# Changes to a minibinder against acetyltransferase YpeA

The target is acetyltransferase YpeA from Clostridium.

Target sequence: MNNGIVVQAMKELDIDQVLKLWSDIFGSSFLESSVTKSDLIGYLKKNPETSSVACNGDGKVIGALLCGNDGVRGFIYHIAIYEEYRVNEINKSMLDRSLKKLKEVGIKTGFIFTQKYNHDTDVAFNSIGWDVIPNEFNLNI

Starting binder sequence: SKNIREYYREIYKIIMEYKPKTFEELMDLFYDEYGEELAEDLSEEQIKEFISGARSMFNHIHKFQ

Co-folded model of the target and the binder:
Amino acid sequence: MNNGIVVQAMKELDIDQVLKLWSDIFGSSFLESSVTKSDLIGYLKKNPETSSVACNGDGKVIGALLCGNDGVRGFIYHIAIYEEYRVNEINKSMLDRSLKKLKEVGIKTGFIFTQKYNHDTDVAFNSIGWDVIPNEFNLNI
Amino acid sequence: SKNIREYYREIYKIIMEYKPKTFEELMDLFYDEYGEELAEDLSEEQIKEFISGARSMFNHIHKFQ
């Protein structure tokens, strides 16, 4: 049950909270080596509707993912949610929203980069033309 | 034998482990390991599609690395 959680488009006004979320989840060295605020602003301008955030009842960003495309394939990555909100389906809601928005602009296949890889998720996304890629050398060898 | 999706995962592993500077370098590393296997598992058309996807992945990761 989402208890007032709203999933919506990531907007420029969300960026400071999104960068804080990513820093908290992935570590501050990740953020220094991955995505600047300026790069993210530009990315959202090129891809205005496809990235998702989840916001709690206080309007705080508690989940996010980045989503874009190259005209042929979509890309979904930096999927994050604060641990206390890792109850039913918030990540799925953000993913479903972003996949729907990509489909609306003609993008029906692509890559999903995630640390949370499992067989059932892999099969489900592969059946709709999406390839799940374990993020970083996912040491689950 | 692998399908095209499993080969994309190998592309990603090579990108992240070896950090090739060009797509040519990436594909040289990939073909050294998987070239024979790829030719056995995929048709010529599937290989073209695979190369297209590998290029998309490489170019996208380089932009945000």
């Amino acid at each position: 049950m989402n208890n007032g959680i709203v999933v919506q488009a990531m907007k420029e006004l969300d960026i400071d909270q999104v960068l804080k979320l990513w820093s908290d989840i992935f570590g501050s060295s990740f953020l220094e080596s991955s995505v600047t605020k300026s790069d993210l602003i530009g990315y959202l301008k090129k891809n205005p509707e496809t990235s998702s955030v989840a916001c709690n009842g206080d309007g705080k960003v508690i989940g996010a993912l980045l989503c874009g495309n190259d005209g042929v394939r979509g890309f979904i990555y930096h999927i994050a949610i604060y641990e206390e909100y890792r109850v039913n389906e918030i990540n799925k809601s953000m993913l479903d929203r972003s996949l729907k928005k990509l489909k609306e602009v003609g993008i029906k296949t692509g890559f999903i980069f995630t640390q949370k890889y499992n067989h059932d998720t892999d099969v489900a996304f592969n059946s709709i033309g999406w390839d799940v890629i374990p993020n970083e050398f996912n040491l689950n060898i | 034998s692998k399908n095209i999706r499993e080969y994309y995962r190998e592309i990603y592993k090579i990108i992240m482990e070896y950090k090739p500077k060009t797509f040519e370098e990436l594909m040289d590393l990939f073909y050294d390991e998987y070239g024979e296997e790829l030719a056995e598992d995929l048709s010529e058309e599937q290989i073209k599609e695979f190369i297209s996807g590998a290029r998309s992945m490489f170019n996208h990761i380089h932009k945000f690395q």

All structures and outcomes here are computed predictions, and real binding may differ.

## K13N + M16A + F64I

In the starting binder, Lys13 and Met16 have no steady partner, while Phe64 rests on target Tyr43. Predicted binding is essentially unchanged, so the start remains the incumbent. Ile64 meets target Tyr77, Asn13 and Ala16 only graze the target, and binder Ile15 and Gln65 reach target Ile141. These gains may offset the lost ring.

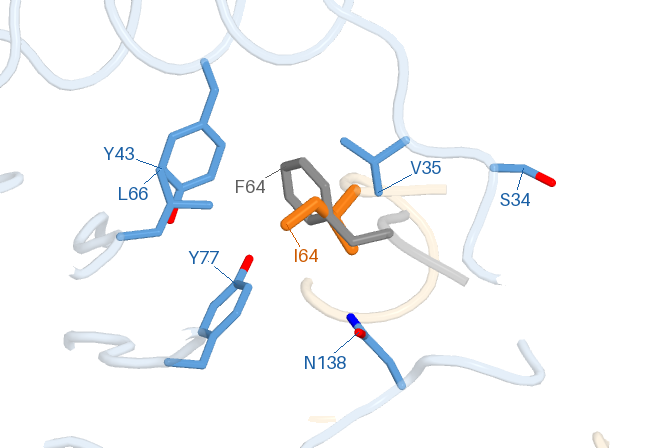
F64I near target Tyr43 and Tyr77, with the old side chain gray, the new one orange and target residues blue. Here and below, any dashes link polar atoms that lie close in one sampled model; some don't hold up in repeat predictions, and the text doesn't count them.

## R5Q + M16Y + M57E

Binder Arg5 lies against target Asn126 and Asp131, Met16 is unengaged, and Met57 covers target Phe111 and Ile133. The variant is predicted to destabilize the complex severely. No reliable pose emerges; a charge on the hydrophobic patch beneath Met57 is a plausible cause.

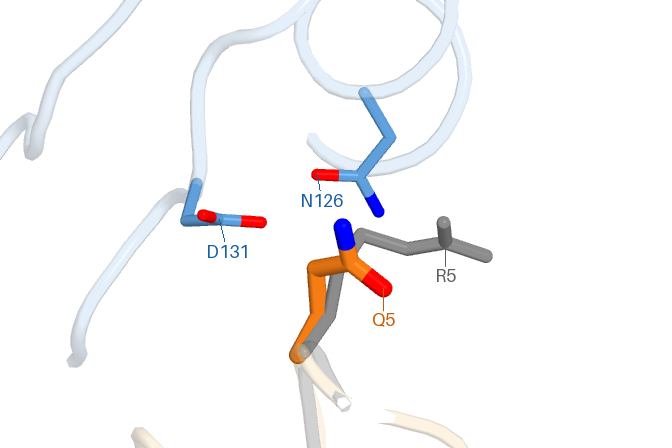
R5Q, overlaid on the incumbent's pose, near target Asn126 and Asp131.

## R9M + M57F + K63Q

Binder Arg9 forms a salt bridge with target Asp122 and hydrogen bonds to Tyr117 and the Val132 backbone. Binder Met57 covers the hydrophobic patch, and Lys63 sits near the like-charged target Lys46. Predicted binding is weaker. Met9 touches target Ile133 and Pro134, Phe57 meets target Phe75, Phe111 and Phe113, and Gln63 reaches target Tyr43. Losing Arg9's polar bonds may outweigh this packing, although binder Arg5 takes over the salt bridge.

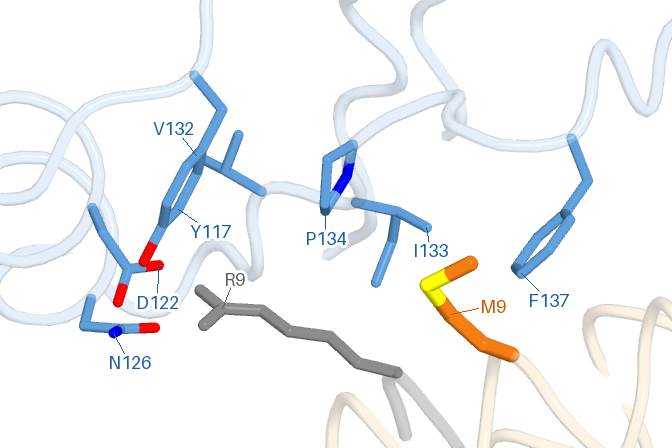
R9M beside target Tyr117, Asp122, Val132 and Pro134.

## Y8L + R9D + S52D

Binder Tyr8 leans on target Phe111, Arg9 pairs with target Asp122, and Ser52 hydrogen bonds to target Arg73. Together the changes are predicted to be highly damaging. The binder's placement becomes uncertain, perhaps because Asp9 would repel target Asp122.

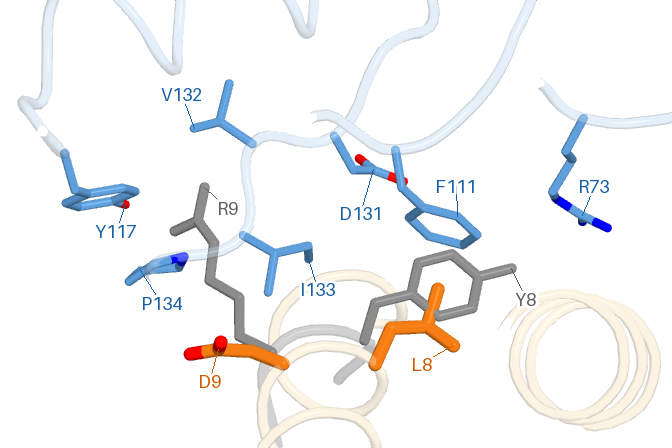
R9D and Y8L with target Phe111, Tyr117 and Asp131.

## Y12F + S52D + G53A

Binder Tyr12 sits on target Phe113 and Ile133, Ser52 bonds to target Arg73, and Gly53 just brushes target Arg73 and Phe111. This variant is predicted to improve binding and becomes the incumbent. Phe12 adds contact with target Asn135, Asp52 forms a salt bridge with target Arg73, and Ala53 settles against both residues glycine only brushed. Charge pairing and a gap-filling, helix-favoring methyl group could both contribute.

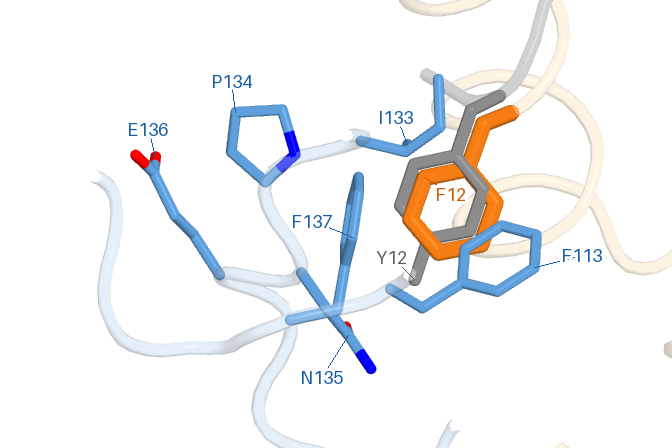
Y12F beside target Phe113, Ile133 and Asn135.

## R5K + Y8W + E49D

Binder Arg5 contacts target Asn126 and Asp131, Tyr8 contacts target Phe111 and Asp131, and Glu49 grazes target Arg73. Predicted binding is much weaker. Lys5 pairs with target Asp122, Trp8 retains only Phe111, and Asp49 stays marginal. Binder Arg9 loses its bond to the target Val132 backbone, suggesting that helix 1 fits less well.

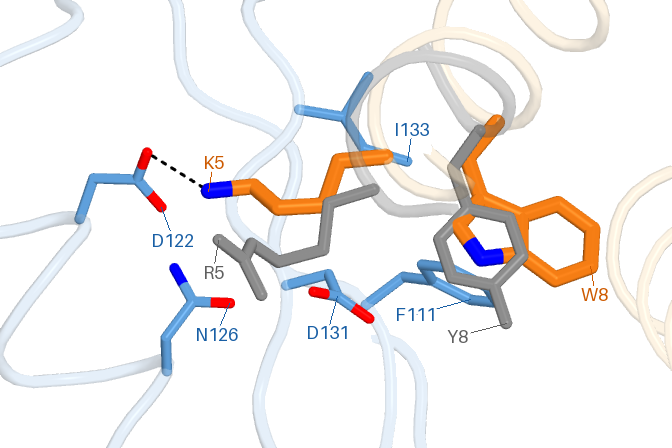
Y8W and R5K near target Phe111, Asp122 and Asp131.

## R9M + H60K + F64Y

Binder Arg9 holds target Asp122, His60 hydrogen bonds to target Tyr43 and Tyr77, and Phe64 nestles among those tyrosines and target Val35, Asp39 and Leu66. The combination is predicted to impair binding greatly. No dependable pose shows why, but disturbing polar anchors on both contacting helices may be responsible.

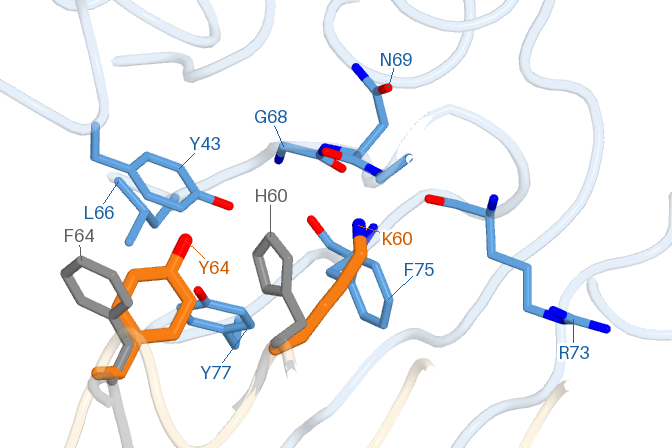
F64Y and H60K, overlaid on the incumbent's pose, near target Tyr43, Phe75 and Tyr77.

## M16Q + L38F + H60D

In the incumbent, Met16 touches target Phe137, Leu38 on helix 2 has no steady target contact, and His60 bonds to target Tyr43 and Tyr77. The variant is predicted to stabilize the complex, and all three changes carry forward. Gln16 gains a hydrogen bond to target Asn135, Asp60 keeps both tyrosine bonds, and Phe38 remains unengaged. The benefit may come from the new bond or from carboxylate being a good acceptor for tyrosine hydroxyls.

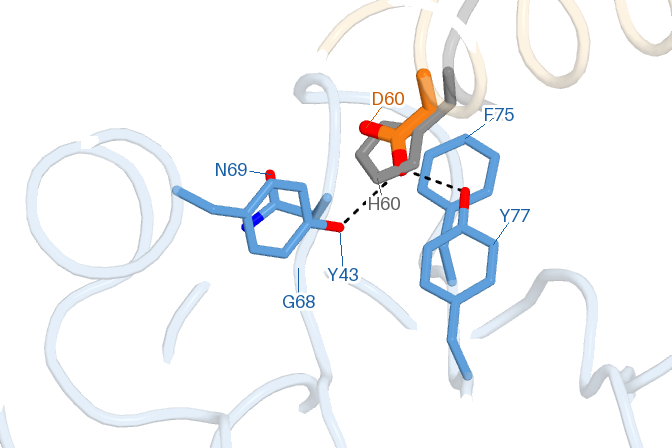
H60D among target Tyr43, Phe75 and Tyr77.

## M57Y + D60F + F64N

Binder Met57 lies on target Phe111 and Phe113, while Asp60 and Phe64 both engage target Tyr43 and Tyr77. Replacing them is predicted to be very damaging. Tyr57 trades target Phe111 for Phe75, Phe60 packs without hydrogen bonding, and Asn64 hardly reaches the target. Both the lost bonds and the lost ring at 64 probably matter.

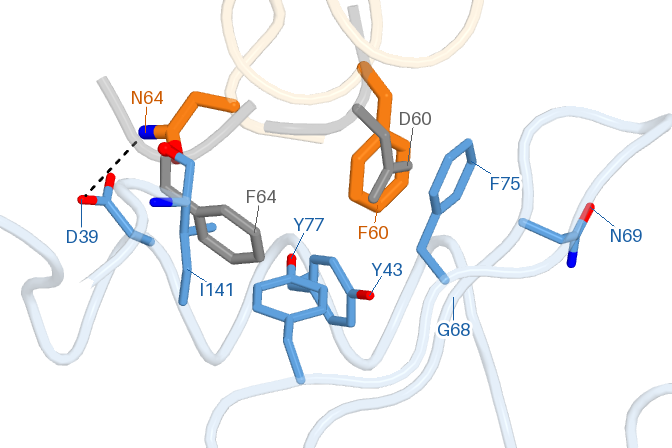
D60F and F64N near target Asp39, Tyr43 and Tyr77.

## R9P + E17Q + D60L

Binder Arg9 bonds to target Asp122 and Val132, Glu17 has no steady partner, and Asp60 bonds to target Tyr43 and Tyr77. Predicted binding is far weaker. Pro9 and Leu60 offer only nonpolar contact, Gln17 stays free, and binder Gln16, Ala53 and Met57 each lose contacts. Proline may also distort helix 1.

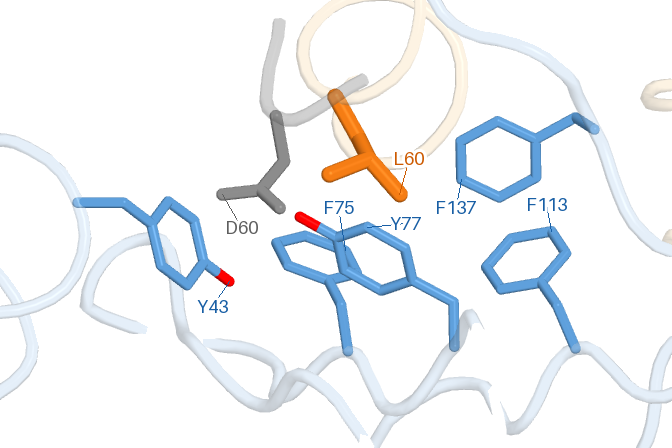
D60L beside target Phe75, Tyr77 and Phe113.

## Y8F + R9W + F12P

Along binder helix 1, Tyr8 meets target Phe111 and Asp131, Arg9 pairs with target Asp122, and Phe12 covers target Phe113 and Ile133. These changes are predicted to destabilize the complex greatly. The pose is unresolved, plausibly because proline disrupts the helix and tryptophan cannot supply the salt bridge.

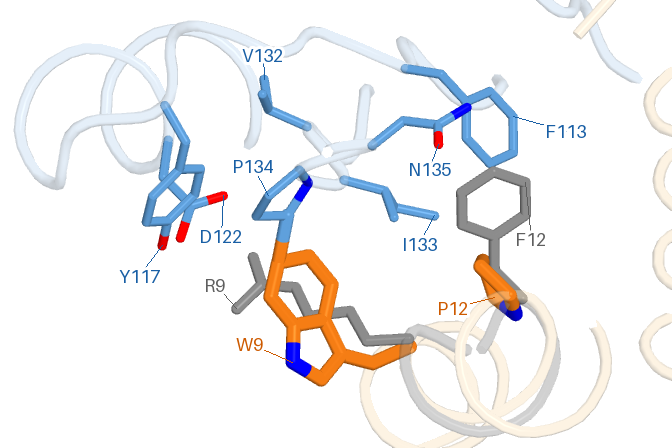
R9W and F12P with target Phe113, Asp122 and Ile133.

## Y8H + R9K + E17K

Binder Tyr8 rests against target Phe111 and Asp131, Arg9 bonds to target Asp122 and Val132, and Glu17 is unengaged. The variant is predicted to be advantageous and takes over as incumbent. His8 keeps Phe111 and hydrogen bonds to Asp131, Lys9 preserves arginine's contacts, and Lys17 finds no steady partner. Binder Phe12 reaches target Ile141 and Glu49 pairs with target Arg73, though Arg5 loses a salt bridge to target Asp131. Histidine's polar ring may suit this mixed site, but its effect is not isolated.

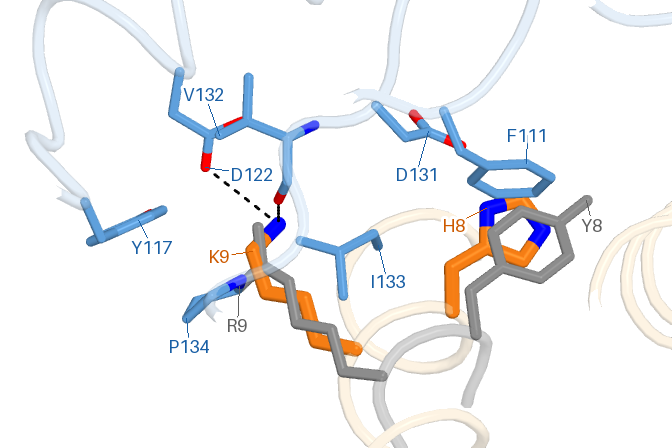
R9K and Y8H near target Phe111, Asp122, Asp131 and Val132.

## K9Y + Q16E + D52E

Binder Lys9 and Asp52 form salt bridges with target Asp122 and Arg73 respectively, and Gln16 bonds to target Asn135. This set is predicted to impair binding severely. No trustworthy pose results; losing the positive charge at 9 is a reasonable suspect.

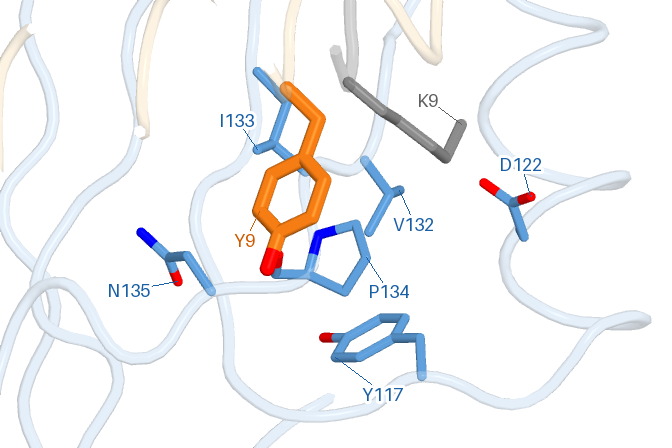
K9Y beside target Tyr117, Asp122 and Pro134.

## S56N + M57Y + F64H

Binder Ser56 hydrogen bonds to target Asp70, Met57 spans target Phe111, Phe113 and Ile133, and Phe64 touches target Val35, Asp39 and Tyr43. Predicted binding is much weaker. The binder cannot be placed reliably, possibly because larger residues at 56 and 57 crowd helix 3 off the surface.

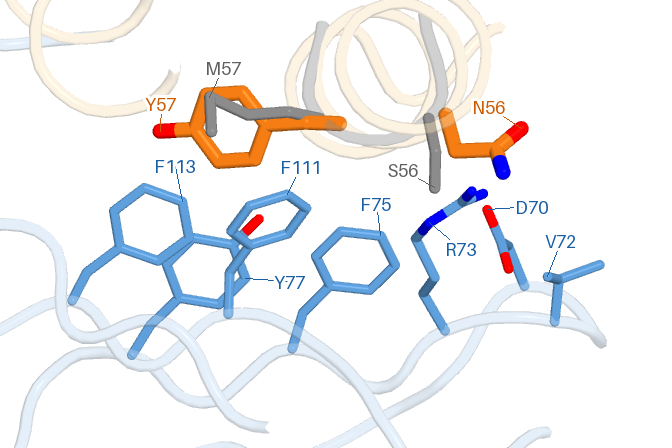
M57Y and S56N, overlaid on the incumbent's pose, near target Asp70, Arg73 and Phe111.

## H8Y + A53V + D60F

Binder His8 bonds to target Asp131, Ala53 fits against target Arg73 and Phe111, and Asp60 bonds to target Tyr77. The variant is predicted to be strongly damaging. All three positions still pack, but both hydrogen bonds vanish, as does that between binder Lys9 and target Val132. Tyr8 served in earlier incumbents, so the other changes may cost more.

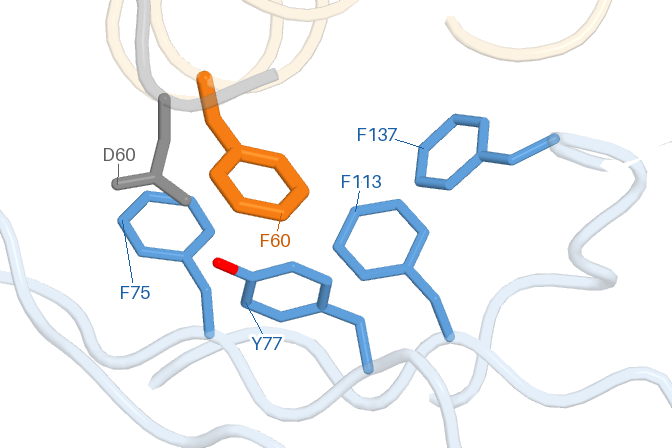
D60F near target Phe75, Tyr77 and Phe113.

## K9R + Q16F + A53G

Binder Lys9 pairs with target Asp122, Gln16 bonds to target Asn135, and Ala53 touches target Arg73 and Phe111. The changes are predicted to destabilize the complex sharply, leaving no credible pose to interpret. Arg9 and Gly53 both occur in the start, which casts suspicion on Phe16, although glycine could also loosen helix 3.

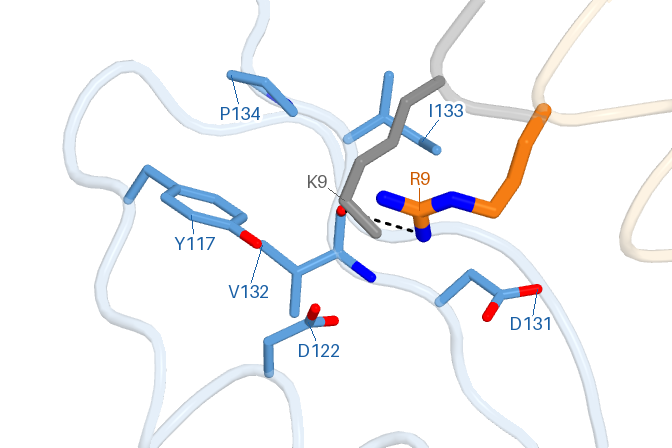
K9R with target Tyr117, Asp122 and Val132.

## E49Q + D60F + I61W

Binder Glu49 pairs with target Arg73, Asp60 bonds to target Tyr77, and Ile61 contacts target Phe113 and Ile141. Predicted binding is weaker. Gln49 gives up the salt bridge, Phe60 the hydrogen bond, and Trp61 the Ile141 contact. Extra aromatic bulk apparently fails to compensate.

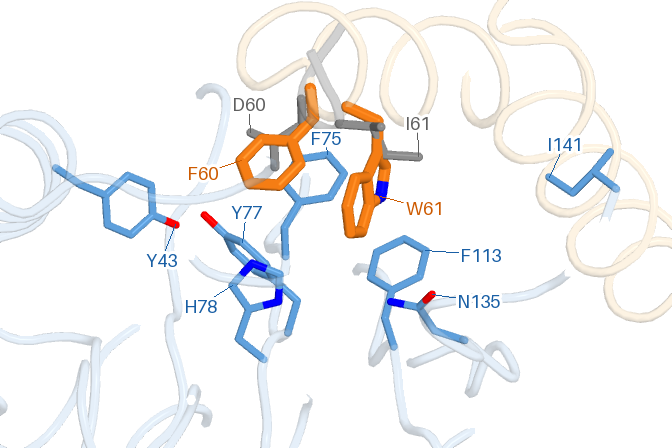
D60F and I61W near target Tyr77, Phe113 and Ile141.

## What the predictions favor

The best design carries Y8H + R9K + Y12F + M16Q + E17K + L38F + S52D + G53A + H60D, and its predicted binding is far stronger than the start's.

Final binder sequence: SKNIREYHKEIFKIIQKYKPKTFEELMDLFYDEYGEEFAEDLSEEQIKEFIDAARSMFNDIHKFQ

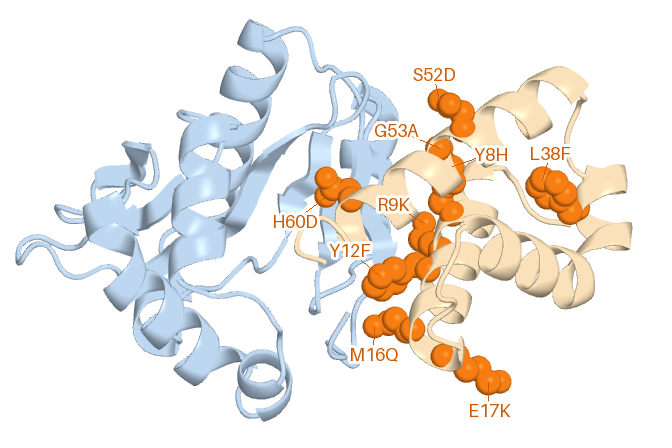
The final complex, with the target pale blue, the binder pale orange and side chains that differ from the start as orange spheres.

The predictions favor a hydrophobic center on binder helices 1 and 3, where Phe12, Ala53, Met57 and Ile61 cover target Phe111, Phe113 and Ile133. Binder Phe64 extends the packing to target Tyr43.

Around that center they favor matched polar partners: lysine or arginine at binder position 9 for target Asp122 and the Val132 backbone, and acids at 49 and 52 for target Arg73. Binder His8, Gln16, Ser56 and Asp60 supply hydrogen bonds to target Asp131, Asn135, Asp70 and Tyr77 respectively.

They disfavor variants that remove the positive charge at binder position 9, put a hydrophobic residue at 60, replace Met57 with an acid or a ring, or place proline in helix 1. Because every variant combines changes, each of these preferences remains an inference.